# Side-chain replacements in a minibinder against a Sulfobacillus thioesterase

The target is a thioesterase from Sulfobacillus sp. hq2: MEQDDEPTPGQDIWRTKVAWGDTDAAGFVFYPNYFAWFDEATHHFIGSLAQSSPQWFTVERIGFPLLEASIQFFAPLHFGDPIEVSTTVEHVGNKSMTLLHDIVCRGQRIAHGREKRAWVTFKDVETPVAIPIPETVRPELLRRLVSQQSS

The starting binder is: DDDDDDFVPGLSIPYAVRGGIVELFAFDLDDDDIRDLEDVLEDLVEDFPGARLRRRRFRGITIFVVYLEDESDVDEFVREQRRRFIRRIRRRR

Predicted complex (target, then binder):
Amino acid sequence: MEQDDEPTPGQDIWRTKVAWGDTDAAGFVFYPNYFAWFDEATHHFIGSLAQSSPQWFTVERIGFPLLEASIQFFAPLHFGDPIEVSTTVEHVGNKSMTLLHDIVCRGQRIAHGREKRAWVTFKDVETPVAIPIPETVRPELLRRLVSQQSS
Amino acid sequence: DDDDDDFVPGLSIPYAVRGGIVELFAFDLDDDDIRDLEDVLEDLVEDFPGARLRRRRFRGITIFVVYLEDESDVDEFVREQRRRFIRRIRRRR
């Protein structure tokens, strides 16, 4: 019997609070900060696969920059609000992956994000070059596909 | 959709979707890139019946707002926007 009501192994949850600096003078979260939260959630998710984002970049010389990023807003956030950002995999391409993020505050749906990211190498190149997703990672991403997760 | 090989550093355009409304945020783009993005959007809306484009400013950020009559067109619109914008930037360089 499970002791905790935790999500399935294919789902990752990153938790934070809306900081004073996340809001503008009108009290609304400044748009770039939503995308910054998605970026943090992506790195948290990557760390749950095989190795951390800093290790990917500093040791393997591999990154996963954005190709596309989008957001749908459902409800506002204010300073001090606790948020949970869940991450799942929508699609696994040859050199790219598509991640889904959902922001929830106190059980209320706040926003939905979609990020497409390329896997790139910085090793021995003047500019980053897209590479096939590493064989050590691809099975882990496939295991987290939203279409393969039970409800 | 074969854009797995079309990585161009620094040219992703974040956007928000509300029904058939697409808001593109021109974060960290210089004036030339913003003009290229605007030109691409102006041409592209002609391909979608009833589409309209407006330019807005918010806190120093240029935001392009596209109104699509059919919200099922959003994915195609965004895909073509990205493809045409990258192609235009590559030609200018």

All structures here are computational predictions, and every outcome is calculated from the modelled interface rather than measured.

## Phe27Tyr and Arg82His

What happens when the starting binder takes Phe27Tyr and Arg82His?

Prediction: Binding is much weaker, and the starting sequence remains the working design. Binder Phe27 rested against target Tyr31, Pro32 and Phe35, while Arg82 hydrogen-bonded to the target's Leu67 backbone. A hydroxyl may suit that hydrophobic patch poorly, but the new complex cannot be modelled reliably, so the cause is uncertain.

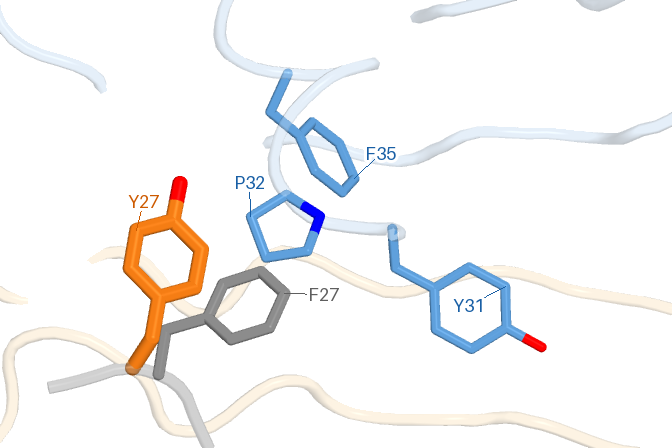
Phe27Tyr beside target Tyr31, Pro32 and Phe35, with the old side chain gray, the new one orange and target residues blue. Throughout, dashed lines are the polar contacts of just the one model drawn; the description keeps to bonds found in a majority of the models.

## Val17Arg

How does Val17Arg, in the binder's first strand, affect the complex?

Prediction: The design binds more strongly and becomes the working design. Position 17 keeps its backbone hydrogen bonding with target Ile71, and arginine also lies against target Gln72. Its longer reach probably supplies the gain.

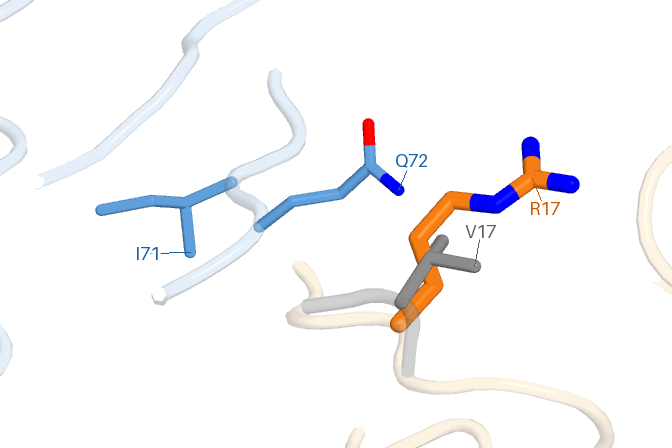
Val17Arg with target Ile71 and Gln72.

## Arg17Gln and Arg59Tyr

What follows from exchanging two binder arginines, through Arg17Gln and Arg59Tyr?

Prediction: Binding weakens sharply, and both arginines stay. Arg17 touched target Gln72, and loop residue Arg59 formed a salt bridge with target Asp24, which neutral tyrosine cannot make. With no dependable pose for this design, neither replacement can be singled out.

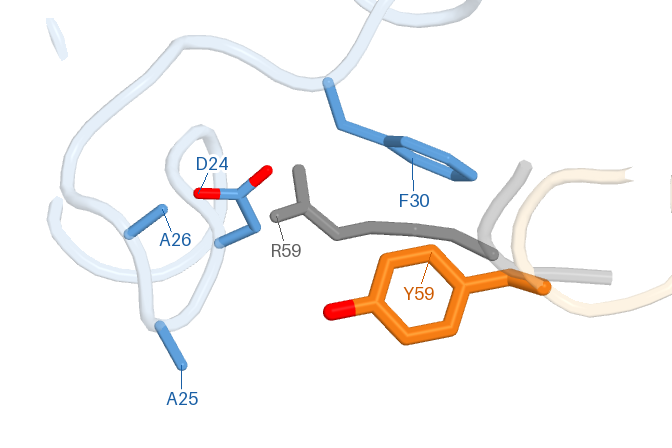
Arg59Tyr, overlaid on the earlier design's pose, near target Asp24, Ala25, Ala26 and Phe30.

## Phe58Glu and Ile61Leu

How does the binder respond to Phe58Glu and Ile61Leu, in its third and fourth strands?

Prediction: Binding is stronger, and both replacements enter the working design. Phe58 leaned on target Tyr31, whereas glutamate only grazes Phe30 and Tyr31. Leu61 keeps target Phe30 but loses Pro32, and binder Arg59 loses its salt bridge. These thinner contacts do not explain the improvement.

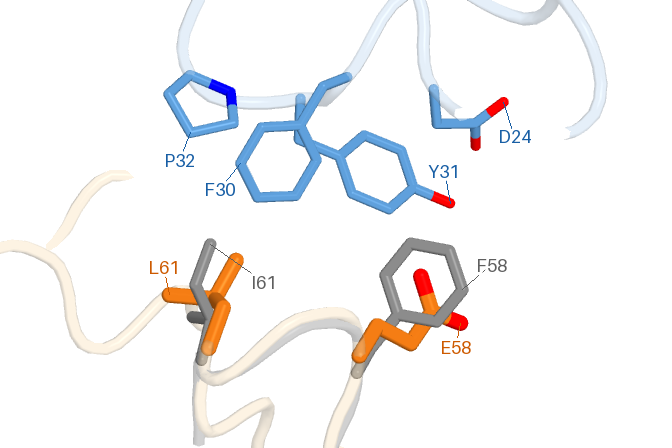
Ile61Leu and Phe58Glu near target Asp24, Phe30, Tyr31 and Pro32.

## Arg56Phe and Arg82Gln

What do Arg56Phe in the third strand and Arg82Gln in the second helix do?

Prediction: The result is weaker binding, so neither is kept. Binder Arg56 only brushed target Tyr31, and phenylalanine finds no lasting partner. Gln82 lacks arginine's hydrogen bond to the target's Leu67 backbone, though that loss need not be the cause.

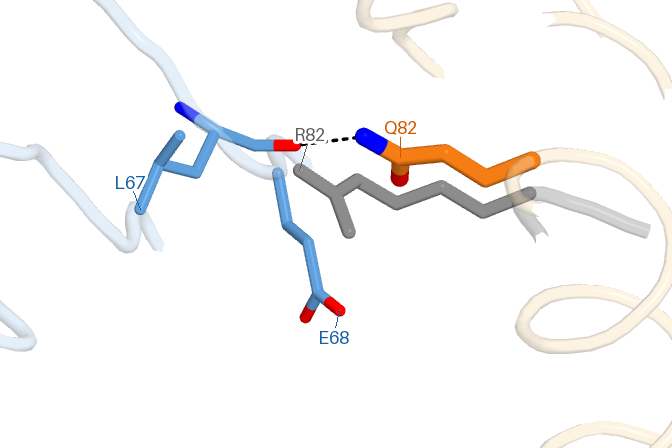
Arg82Gln near target Leu67 and Glu68.

## Pro14Tyr and Phe27Ile

Where does pairing Pro14Tyr in the first strand with Phe27Ile in a loop lead?

Prediction: Binding strengthens, and the pair is carried forward. Binder Tyr14 retains proline's contacts with target Phe35 and Ala69 and adds Leu66, while Ile27 still covers Pro32 and Phe35.

Binder Ile13 gains backbone hydrogen bonds with target Leu67 and Ala69. Binder Ser12 trades its contact with Leu67 for a bond to the Leu66 backbone, and Arg82 loses its bond to Leu67. Proline constrains a backbone, so removing it may let the strand pair further along the target, although neither replacement is tested alone.

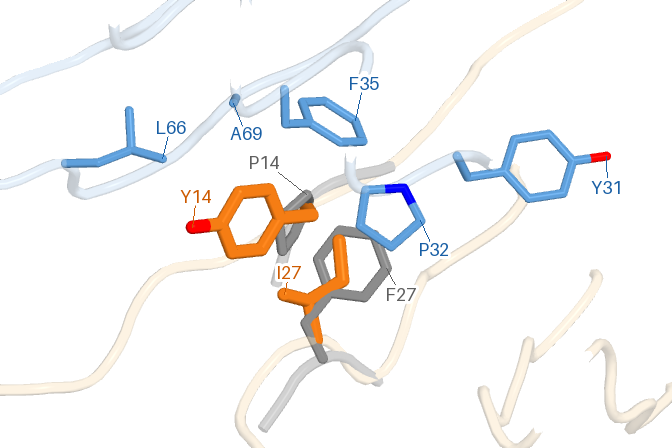
Pro14Tyr and Phe27Ile with target Tyr31, Pro32, Phe35, Leu66 and Ala69.

## Ala16Leu and Glu58Gln

What is the effect of Ala16Leu in the first strand together with Glu58Gln?

Prediction: This design binds more weakly and is set aside. Binder Leu16 presses on target Tyr31, Ile71 and Phe73, where alanine hardly reached. Gln58 removes a negative charge near target Asp24 and meets Phe30. Both look helpful, but binder Ile63 loses target Tyr31, so leucine may crowd the site.

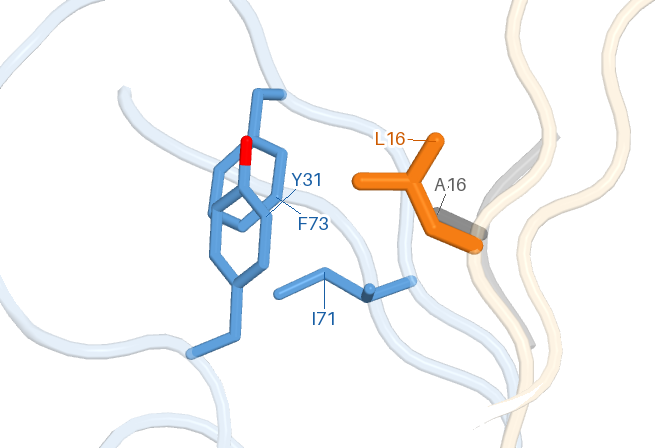
Ala16Leu with target Tyr31, Ile71 and Phe73.

## Leu11Phe and Ile63Met

How do the hydrophobic replacements Leu11Phe and Ile63Met fare?

Prediction: Binding is weaker, leaving the working design unchanged. Binder loop residue 11 skims target Leu66 and Leu67 as leucine, and only Leu66 as phenylalanine. In the fourth strand, Met63 meets target Tyr31 as isoleucine did. The contacts offer little explanation.

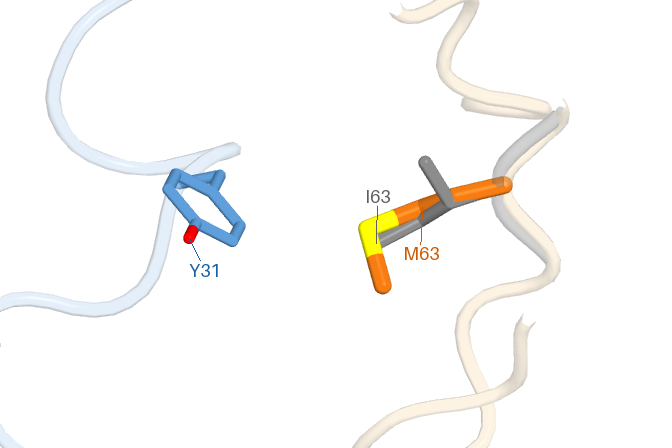
Ile63Met beside target Tyr31.

## Asp3His and Ile13Val

What comes of Asp3His near the binder's N-terminus and Ile13Val in its first strand?

Prediction: Binding weakens, and both are dropped. Asp3 hydrogen-bonded to the backbone of target Asn94 and Lys95, whereas histidine holds no stable contact. Val13 preserves the strand pairing, so losing the carboxylate's hold on that target loop is the more visible explanation.

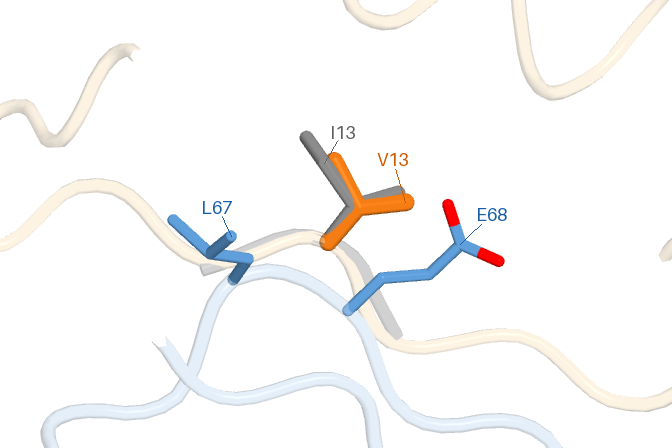
Ile13Val near target Leu67 and Glu68.

## Ser12Thr and Phe25Trp

What if the binder gains bulk through Ser12Thr in a loop and Phe25Trp in the second strand?

Prediction: Weaker binding follows, and the earlier residues stay. Thr12 reproduces serine's contacts with target Leu66. Trp25 keeps target Tyr31 but loses Phe35, and binder Ile63 loses Tyr31, suggesting that the larger ring fits this aromatic patch poorly.

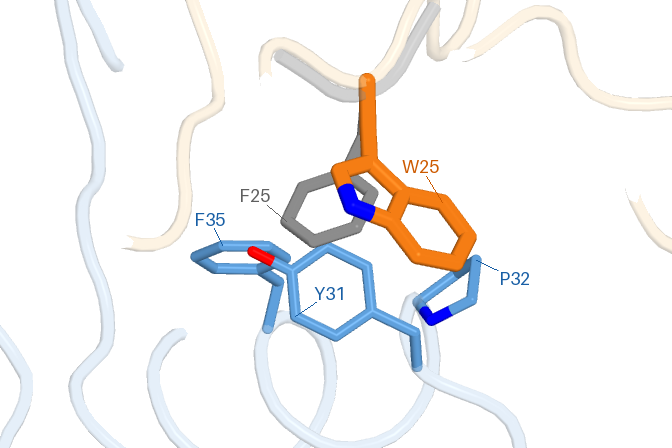
Phe25Trp near target Tyr31, Pro32 and Phe35.

## Tyr15Met and Arg82Gly

How much do Tyr15Met in the first strand and Arg82Gly matter?

Prediction: Binding is about the same, and the working design stands. Binder Met15, like tyrosine, lies over target Glu68 and Ser70 and pairs its backbone with Ala69 and Ile71. Gly82 gives up the salt bridge arginine now makes with Glu68, and binder Arg17 leaves target Gln72. That bridge seems dispensable, unless methionine compensates.

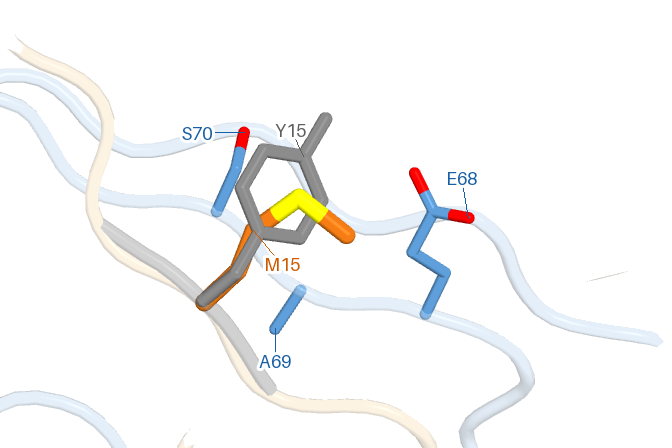
Tyr15Met with target Glu68, Ala69 and Ser70.

## Ile13Lys and Ala16Ile

What happens with Ile13Lys and Ala16Ile, both in the binder's first strand?

Prediction: Binding is far weaker, and neither is retained. Lys13 touches target Glu68 but loses backbone bonding with Leu67. Ile16 reaches target Tyr31, Ile71 and Phe73, while binder Ile27 loses Pro32 and Phe35 and Arg17 loses Gln72. As with leucine, bulk at position 16 may push neighboring contacts apart.

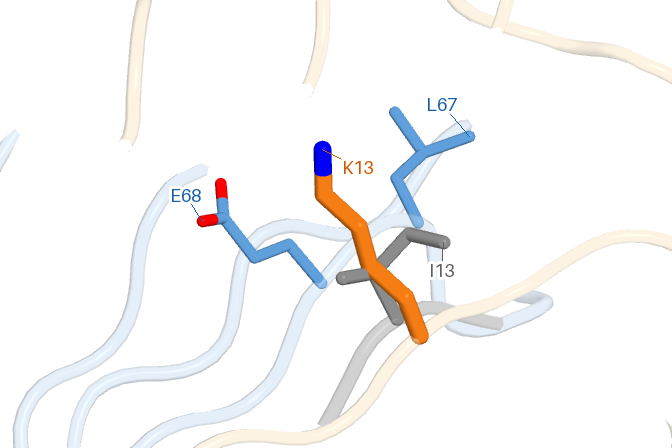
Ile13Lys near target Leu67 and Glu68.

## Arg17Ile and Ile27Phe

How does the binder do with Arg17Ile and Ile27Phe?

Prediction: It binds more weakly, so Arg17 and Ile27 remain. Ile17 keeps backbone bonding with target Ile71 but, like valine, misses Gln72. Phe27 covers target Pro32 and Phe35 as isoleucine did, yet binder Leu61 loses target Phe30 and Pro32. Either replacement could contribute.

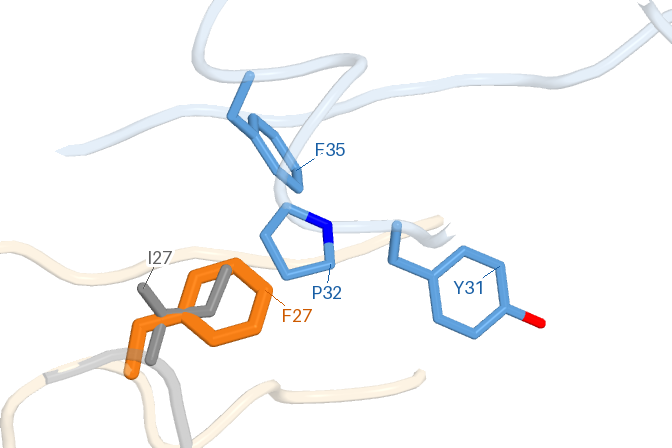
Ile27Phe near target Tyr31, Pro32 and Phe35.

## Leu24Tyr and Ile89Val

What do Leu24Tyr in the binder's second strand and Ile89Val in its second helix bring?

Prediction: Binding is stronger, and this becomes the working design. Neither position has a persistent target contact before or after, so the interface gives no explanation. An effect on the binder's own fold is possible.

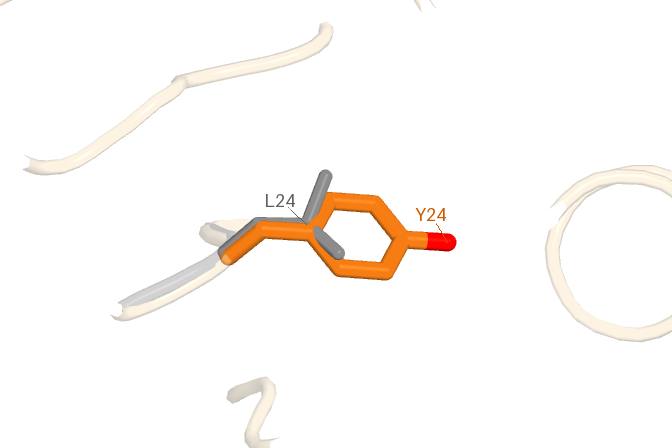
Leu24Tyr, with no target residue near enough to draw.

## Tyr15Trp and Arg82Met

What results from combining Tyr15Trp with Arg82Met?

Prediction: The design binds more weakly and is not adopted. Binder Trp15 keeps tyrosine's contacts and adds a hydrogen bond to target Glu68. Met82 still touches Glu68 but forms no salt bridge, and binder Ile13 loses Glu68. Since the Gly82 design tolerated losing that bridge, crowding around Glu68 may matter more.

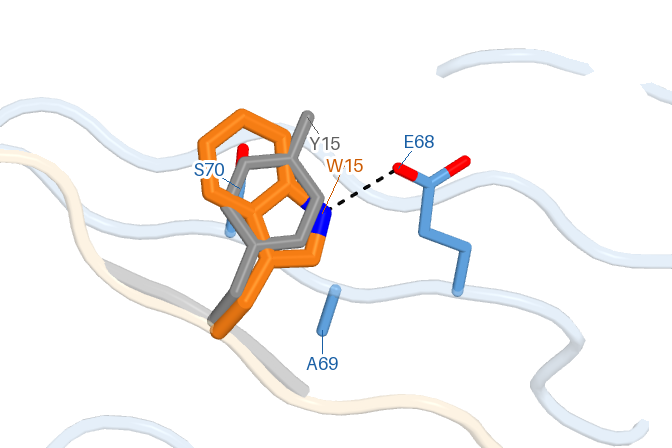
Tyr15Trp with target Glu68, Ala69 and Ser70.

## Phe25Met

How does Phe25Met perform on its own?

Prediction: Binding is essentially unchanged, and Phe25 stays. Methionine contacts target Tyr31 and Phe35 just as phenylalanine does, and binder Glu23 gains a hydrogen bond to Tyr31. Hydrophobic coverage appears to matter more here than an aromatic ring.

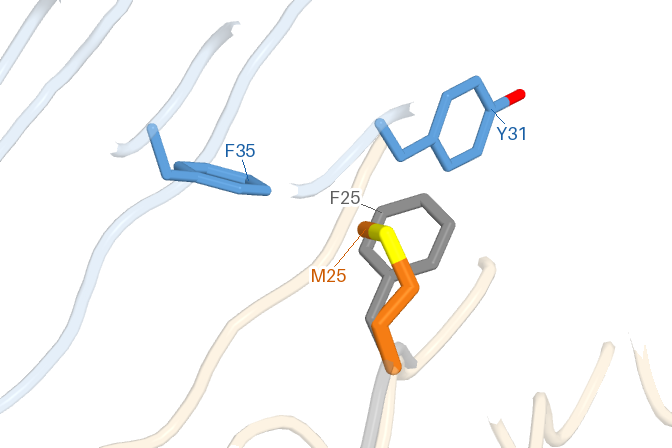
Phe25Met with target Tyr31 and Phe35.

## Asp6His

What does Asp6His do in the binder's N-terminal loop?

Prediction: Binding holds roughly level, and Asp6 is retained. Aspartate's salt bridge with target Lys116 gives way to a glancing histidine contact with Leu67. The bridge apparently adds little, perhaps because water competes for both charges.

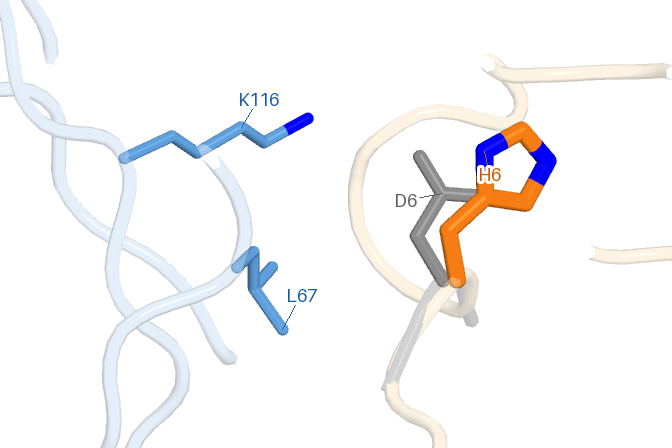
Asp6His near target Leu67 and Lys116.

## The resulting binder

The best design overall carries Pro14Tyr, Val17Arg, Leu24Tyr, Phe27Ile, Phe58Glu, Ile61Leu and Ile89Val. Its interface is modelled with confidence, and its predicted binding is much stronger than the starting binder's.

Its sequence is: DDDDDDFVPGLSIYYARRGGIVEYFAIDLDDDDIRDLEDVLEDLVEDFPGARLRRRRERGLTIFVVYLEDESDVDEFVREQRRRFIRRVRRRR

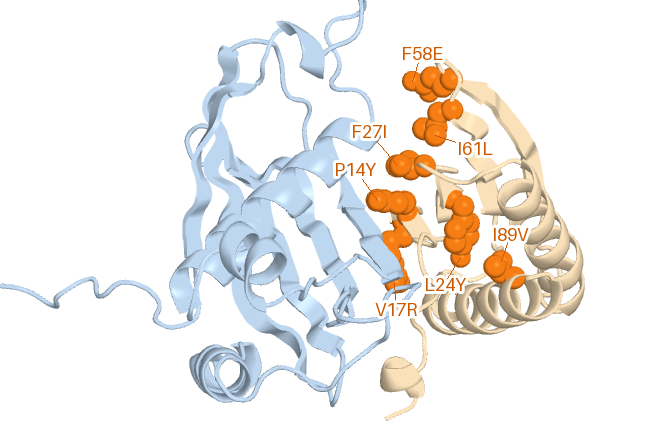
The final complex, with the target pale blue, the binder pale orange and side chains that differ from the start as orange spheres.

## What this target wants from a binder

The predictions favor a binder strand, spanning positions 13 to 17, that pairs its backbone with target Leu67, Ala69 and Ile71. Along it, they favor isoleucine at 13, tyrosine rather than proline at 14, tyrosine or methionine at 15, a small alanine at 16, and arginine at 17 reaching target Gln72.

Target Phe30, Tyr31, Pro32 and Phe35 are best matched in the models by moderately sized hydrophobic side chains: binder Phe25 or Met25, Ile27, Leu61 and Ile63. Binder Phe7, never varied, covers another hydrophobic patch around target Pro65, Leu67 and Val120. Aspartate is favored at binder position 3, whereas the salt bridges from binder Asp6 and Arg82 appear less important.

The predictions argue against larger side chains at binder position 16, lysine at 13, tryptophan at 15 or 25, and tyrosine at 27, though each was tried only alongside another replacement. Added contacts are no guarantee of stronger predicted binding, particularly when neighboring residues lose theirs.